Changes to a nanobody against a Cloacimonadota protein

The target was the pyridoxamine 5'-phosphate oxidase N-terminal domain-containing protein from a Cloacimonadota bacterium.

Target sequence: MFENIKQEIFSQFKEMQTVFFATCDNERPYVRPMLLLYVNDKFLVATGTEDAKTPQLKINPNFEFCYFIEKDSGHGYIRGTGRVEFIQDIQIRKHFIDKFSYIRHYWQEPEDPSYILLQLHVDSFEYMRPGEQTSEKVQL

Starting nanobody, numbered sequentially along the chain: DVQLVESGGGLVQPGGSLRLSCAASESIFLSDPMAWYRQGPGEQRELVAVIIGRVDTDYADSVKGRFTISRDNAKNMVYLLMSNLRPEDTAVYYCNRLDSGPWGQGTQVTVSS

All structures and effects on binding were computed rather than measured, and may be mistaken.

Round 1 made P33S+Y59S in the starting nanobody, the first parent. In CDR1, P33 rested against target strand residues M16, Q17 and L35, while the backbone of Y59 in CDR2 hydrogen-bonded to target H105. The pair was predicted to diminish binding greatly. The variant could not be placed reliably on the target. Serine lacks proline's rigid, nonpolar ring, which may have mattered, but the two changes could not be separated.

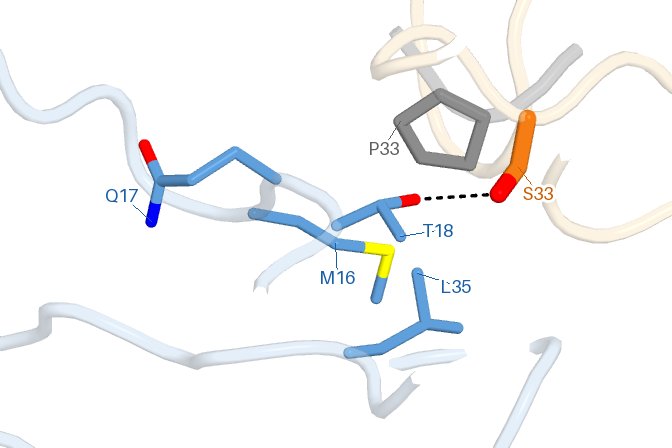
P33S near target M16, Q17, T18 and L35, with the old side chain gray, the new one orange and target residues blue. Throughout, dashed lines are the polar contacts of just the one model drawn; the text goes by what most predictions agree on, which may be fewer bonds.

Round 2 tried S31M+P33A. Binder S31 made a backbone-to-backbone hydrogen bond with target T18 and lay against target Y67, and P33 had the contacts above. Predicted binding diminished sharply, and no dependable binding mode emerged. Methionine may have crowded the close backbone pairing, or alanine may have left the loop too flexible.

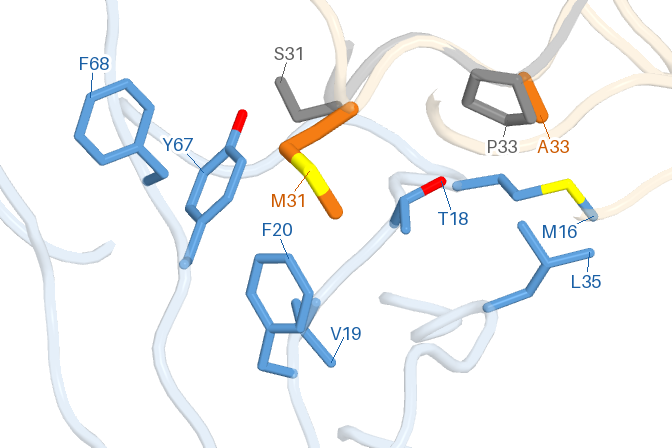
S31M+P33A laid onto the parent's pose, near target M16, T18, L35 and Y67.

Round 3 combined P33R+L98A. Both old residues touched target M16, and L98, in CDR3, also met target Y102. These changes were predicted to diminish binding severely, leaving the complex's geometry uncertain. One introduced a bulky charge and the other removed nonpolar surface, both plausibly poor matches for this hydrophobic patch.

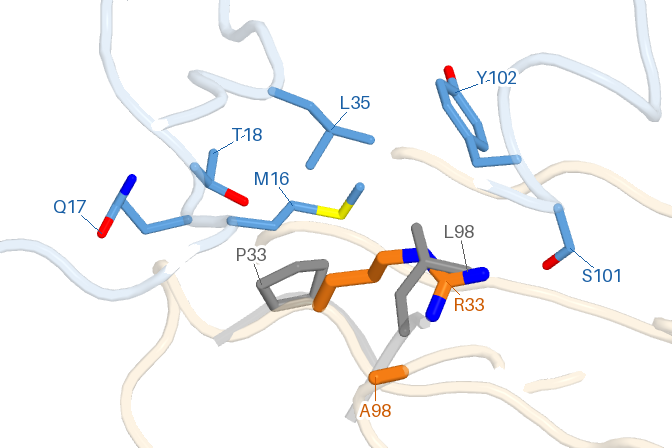
P33R+L98A laid onto the parent's pose, near target M16, L35 and Y102.

Round 4 made L30T+P33Q in CDR1, where L30 only grazed target T18 and E70 and P33 sat against target M16, Q17 and L35. The prediction was for greatly diminished binding, with no trustworthy placement. Replacement of proline was common to all the variants so far, making it the likeliest shared cause.

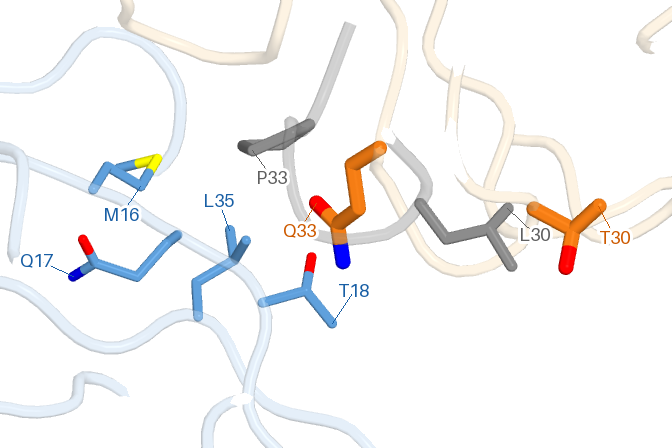
L30T+P33Q near target M16, Q17, T18 and L35.

Round 5 tested D99E. This CDR3 aspartate touched target M16, F100 and S101, and hydrogen-bonded to S101 and to the backbone of S101 and Y102. The change was predicted to diminish binding, and the variant found no clear position. Since the charge was unchanged, reach probably mattered: an extra methylene could push the carboxylate out of register with the backbone of the target helix.

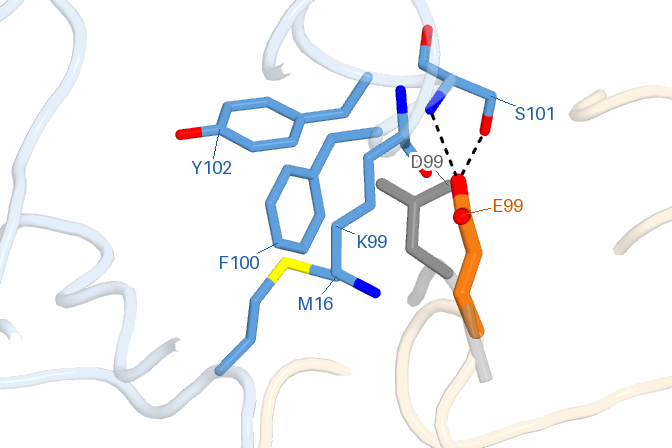
D99E near target M16, F100, S101 and Y102.

Round 6 introduced F29S+L30I in CDR1. F29 leaned on target E70, and L30 brushed target T18 and E70. Together they were predicted to boost binding, and the variant became the parent. S29 still touched E70, while I30 settled against target F20 and F68. Binder S31 gained a hydrogen bond to the F68 backbone, though binder I52 lost contact with T18. A small polar residue beside the acid and a branched hydrophobe against the aromatic rings may have seated the loop better, but neither was tested alone.

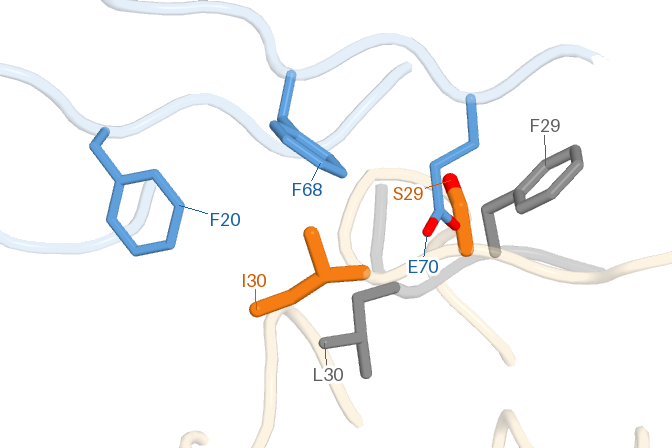
F29S+L30I near target F20, F68 and E70.

Round 7 tried S29E+S31H. S29 touched target E70, and S31 met target Y67 and hydrogen-bonded to the backbones of target T18 and F68. Binding was predicted to diminish greatly, and no reliable complex was obtained. Glutamate could have been repelled by E70, and histidine, like methionine earlier, may have been too large for position 31.

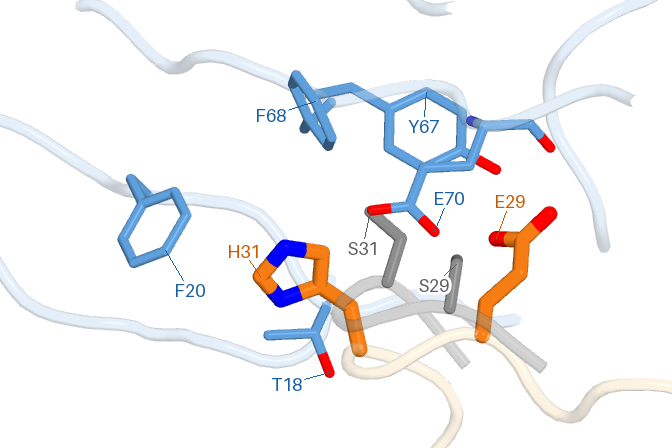
S29E+S31H near target T18, Y67, F68 and E70.

Round 8 made G53L in CDR2, where glycine only skimmed target T18. This was predicted to boost binding, so it was carried forward. Leucine reached target T18, F20 and P33, probably covering nonpolar surface that glycine could not. Elsewhere, binder S29 and the I30 backbone gained hydrogen bonds to target E70 and framework L47 gained contact with target S101, while I30 gave up F20.

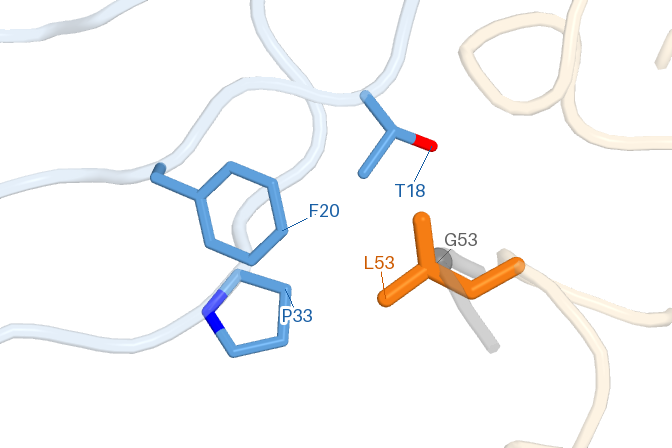
G53L near target T18, F20 and P33.

Round 9 paired D32S+P33F in CDR1. D32 formed a salt bridge with target K14, and the binder's P33 still lay against target M16, Q17 and L35. A large drop in binding was predicted, with no settled orientation on the target. Phenylalanine kept the position nonpolar but may have been too bulky, and the lost salt bridge could equally have been responsible.

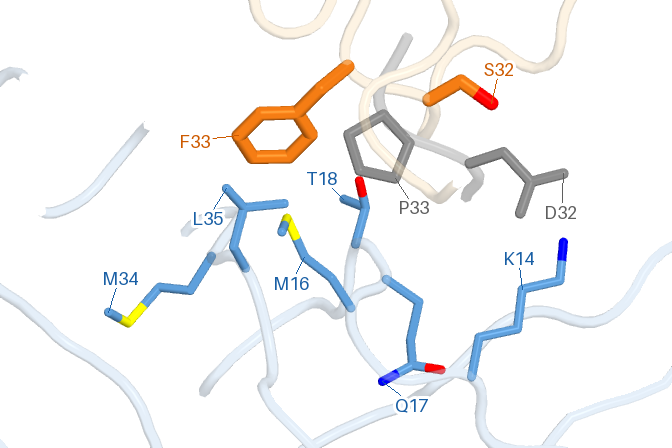
D32S+P33F near target K14, M16, Q17 and L35.

Round 10 tested D56N, at a CDR2 position with no lasting hold on the target. Predicted binding was essentially unchanged, and the parent stayed. Asparagine lightly touched target P33, and binder R97 lost contact with target K14. The charge at this peripheral position seemed to matter little.

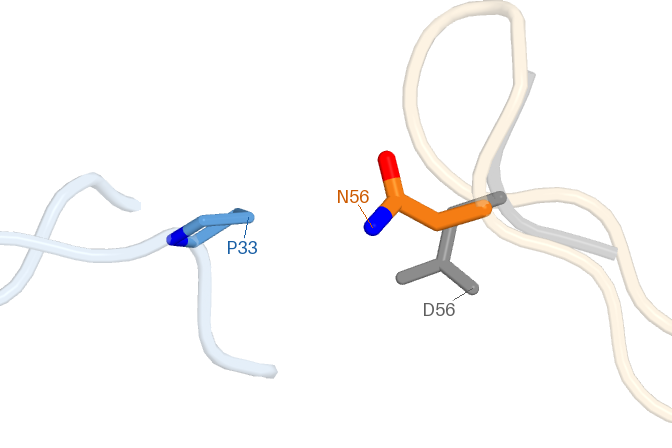
D56N near target P33.

Round 11 made L53G+S100G. L53 covered target T18, F20 and P33, whereas S100 in CDR3 had no consistent partner. The combination was predicted to diminish binding. G53 only grazed T18, and G100 stayed clear of the target. The hydrogen bonds to target E70 and the binder's L47 contact disappeared, although binder I30 regained target F20 and L98 reached target L35. This largely reversed round 8, pointing to the missing leucine.

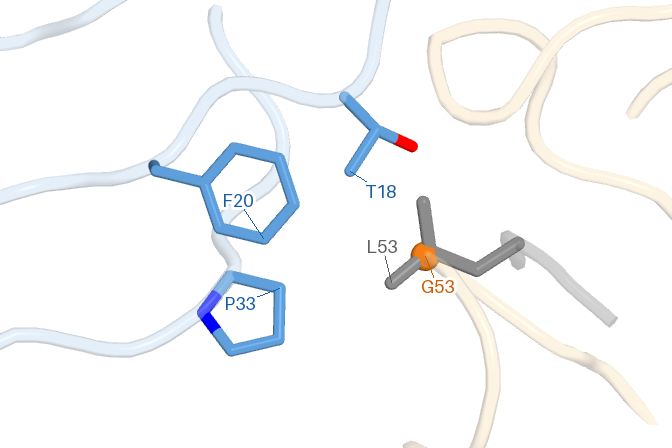
L53G near target T18, F20 and P33.

Round 12 combined V55T+S100G, in CDR2 and CDR3, at positions that did not regularly touch the target. The pair was predicted to boost binding and gave the next parent. Neither new residue engaged the target, but framework Y37 gained a hydrogen bond to target S101. A shift in loop shape was possible, though the contacts did not explain how the gain arose or which change supplied it.

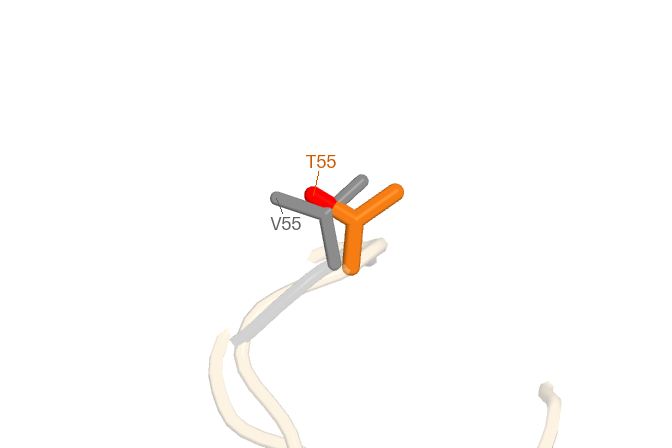
V55T, with no target residue close enough to be drawn.

Round 13 tried I30L+L53G. I30 lay against target F68 and hydrogen-bonded through its backbone to target E70, while L53 covered target T18, F20 and P33. Binding was predicted to diminish steeply. L30 kept the backbone bond but lost F68, and G53 retained only a glancing contact with T18. Hydrogen bonds from binder Y37 to target S101 and binder D58 to target H105 also went. Giving up both hydrophobic contacts probably loosened the wider interface.

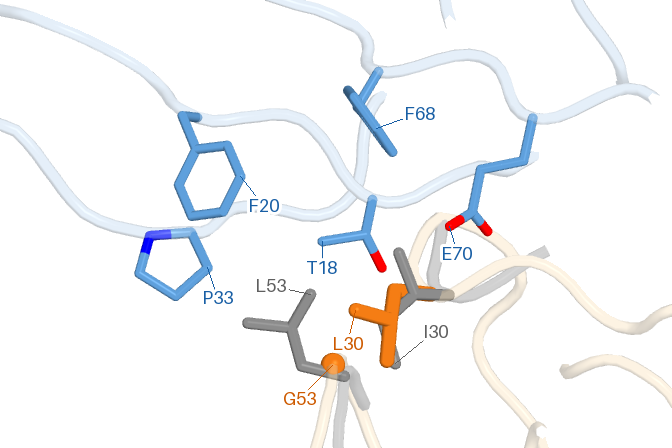
I30L+L53G near target T18, F20, P33, F68 and E70.

Round 14 made S27N+S29R in CDR1. S27 had no regular target contact, and S29 hydrogen-bonded to target E70. The result was a predicted diminishing of binding. N27 remained unengaged, and R29 lay along E70 and bonded to its backbone without forming a salt bridge. Binder S31 lost its bond to target F68, and binder R97 left target K14. The long arginine may have displaced the loop without gaining from its charge.

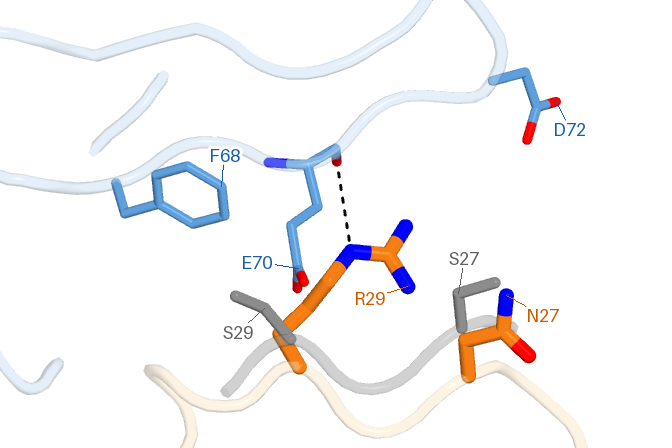
S27N+S29R near target F68, E70 and D72.

Round 15 revisited D56N in the newer parent, where the aspartate still lacked a stable partner. The change was predicted to leave binding about the same and was not kept. N56 again brushed target P33, and binder D58 lost its bond to target H105, suggesting that this bond was dispensable.

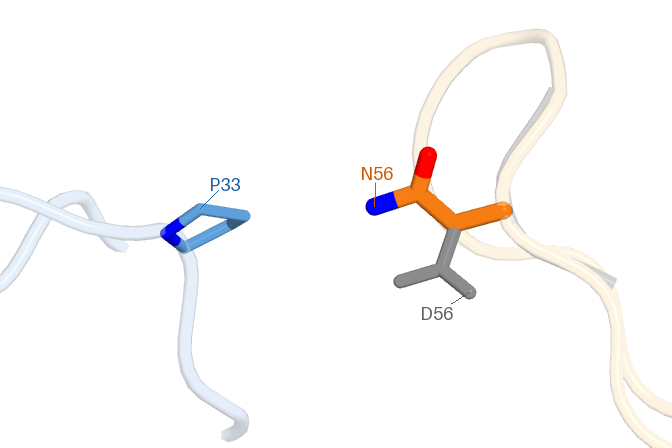
D56N near target P33.

Round 16 tested L53P, replacing the leucine that spanned target T18, F20 and P33. It was predicted to diminish binding greatly. Proline touched only T18. Like glycine, it apparently could not reach the other two residues, and its constrained backbone may also have strained CDR2.

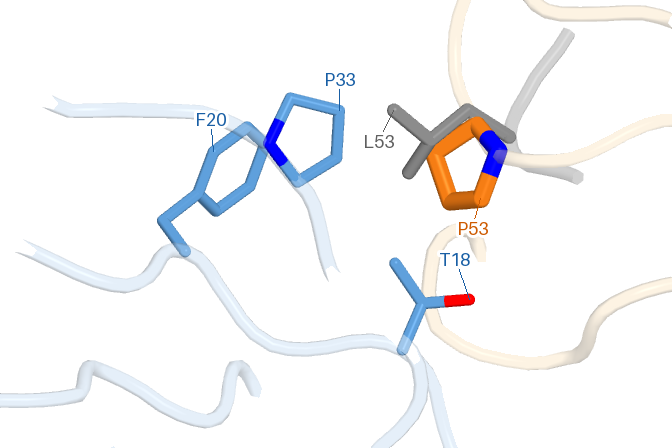
L53P near target T18, F20 and P33.

Round 17 introduced D58W+R97A. D58 in CDR2 hydrogen-bonded to target helix residues H105 and Y106, and R97 in CDR3 touched target K14. Predicted binding diminished heavily. W58 lay against H105 without either bond, A97 no longer reached the target, and binder Y37 lost its bond to target S101. Because the K14 and H105 contacts had each lapsed harmlessly before, the lost Y106 bond or tryptophan's bulk seemed likelier causes, though R97 may also have supported its own loop.

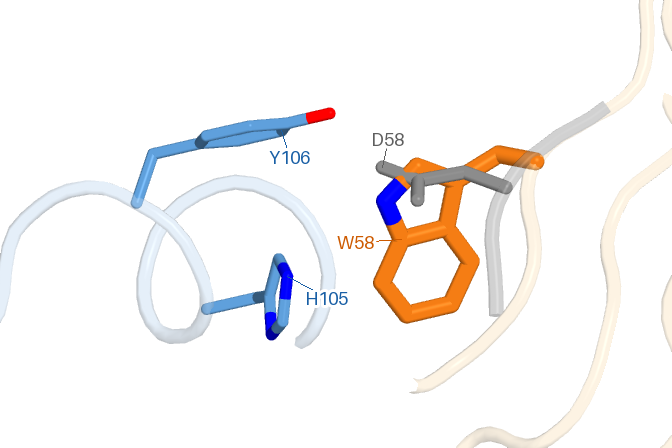
D58W near target H105 and Y106.

Round 18 made D32S+L98R, altering the residue salt-bridged to target K14 and the one resting against target M16 and Y102. The pair was predicted to diminish binding greatly, and the variant could not be positioned with any certainty. Removing an acid near K14 while putting a positive charge on a hydrophobic patch offered two plausible, unseparated causes.

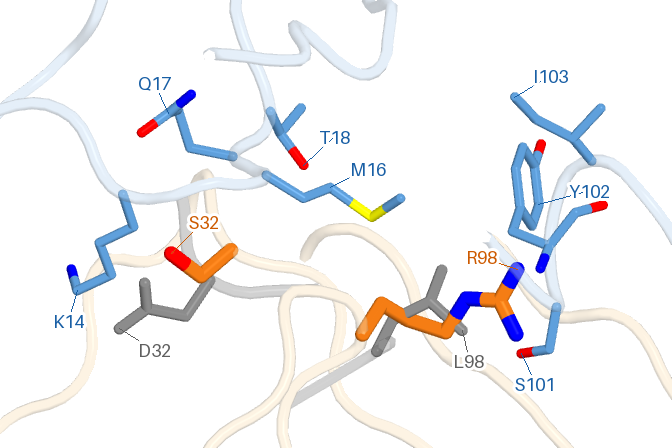
D32S+L98R laid onto the parent's pose, near target K14, M16 and Y102.

The best design was the round 12 parent, carrying F29S+L30I+G53L+V55T+S100G. Relative to the start, these changes were predicted to boost binding greatly, and the interface was modelled with confidence.

Final nanobody: DVQLVESGGGLVQPGGSLRLSCAASESISISDPMAWYRQGPGEQRELVAVIILRTDTDYADSVKGRFTISRDNAKNMVYLLMSNLRPEDTAVYYCNRLDGGPWGQGTQVTVSS

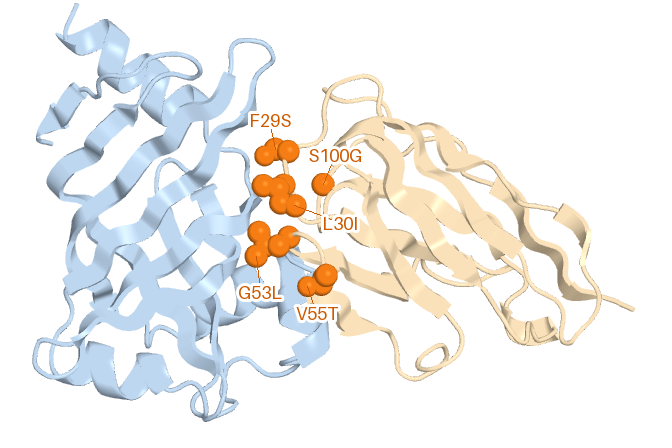
The final complex, with the target pale blue, the binder pale orange and side chains that differ from the start as orange spheres.

The predictions favored nonpolar side chains of the right shape along the target's strands. The clearest case was leucine at binder position 53, reaching target T18, F20 and P33 where glycine and proline fell short. Evidence from paired changes also favored binder I30 against target F68, binder P33 against M16, Q17 and L35, and binder L98 against M16 and Y102.

Around these, the predictions favored short polar residues: binder S29 at target E70, S31 along the T18 and F68 backbones, D32 opposite K14, D58 at Y106, and D99 at S101 and Y102, where even glutamate was disfavored. Binder position 56 accepted aspartate or asparagine, and T55 with G100 helped for unclear reasons. The changes to avoid, on these predictions, were replacing the binder's P33, enlarging positions 29, 31, 58 or 99, shortening position 53, and placing charge against the target's M16 patch.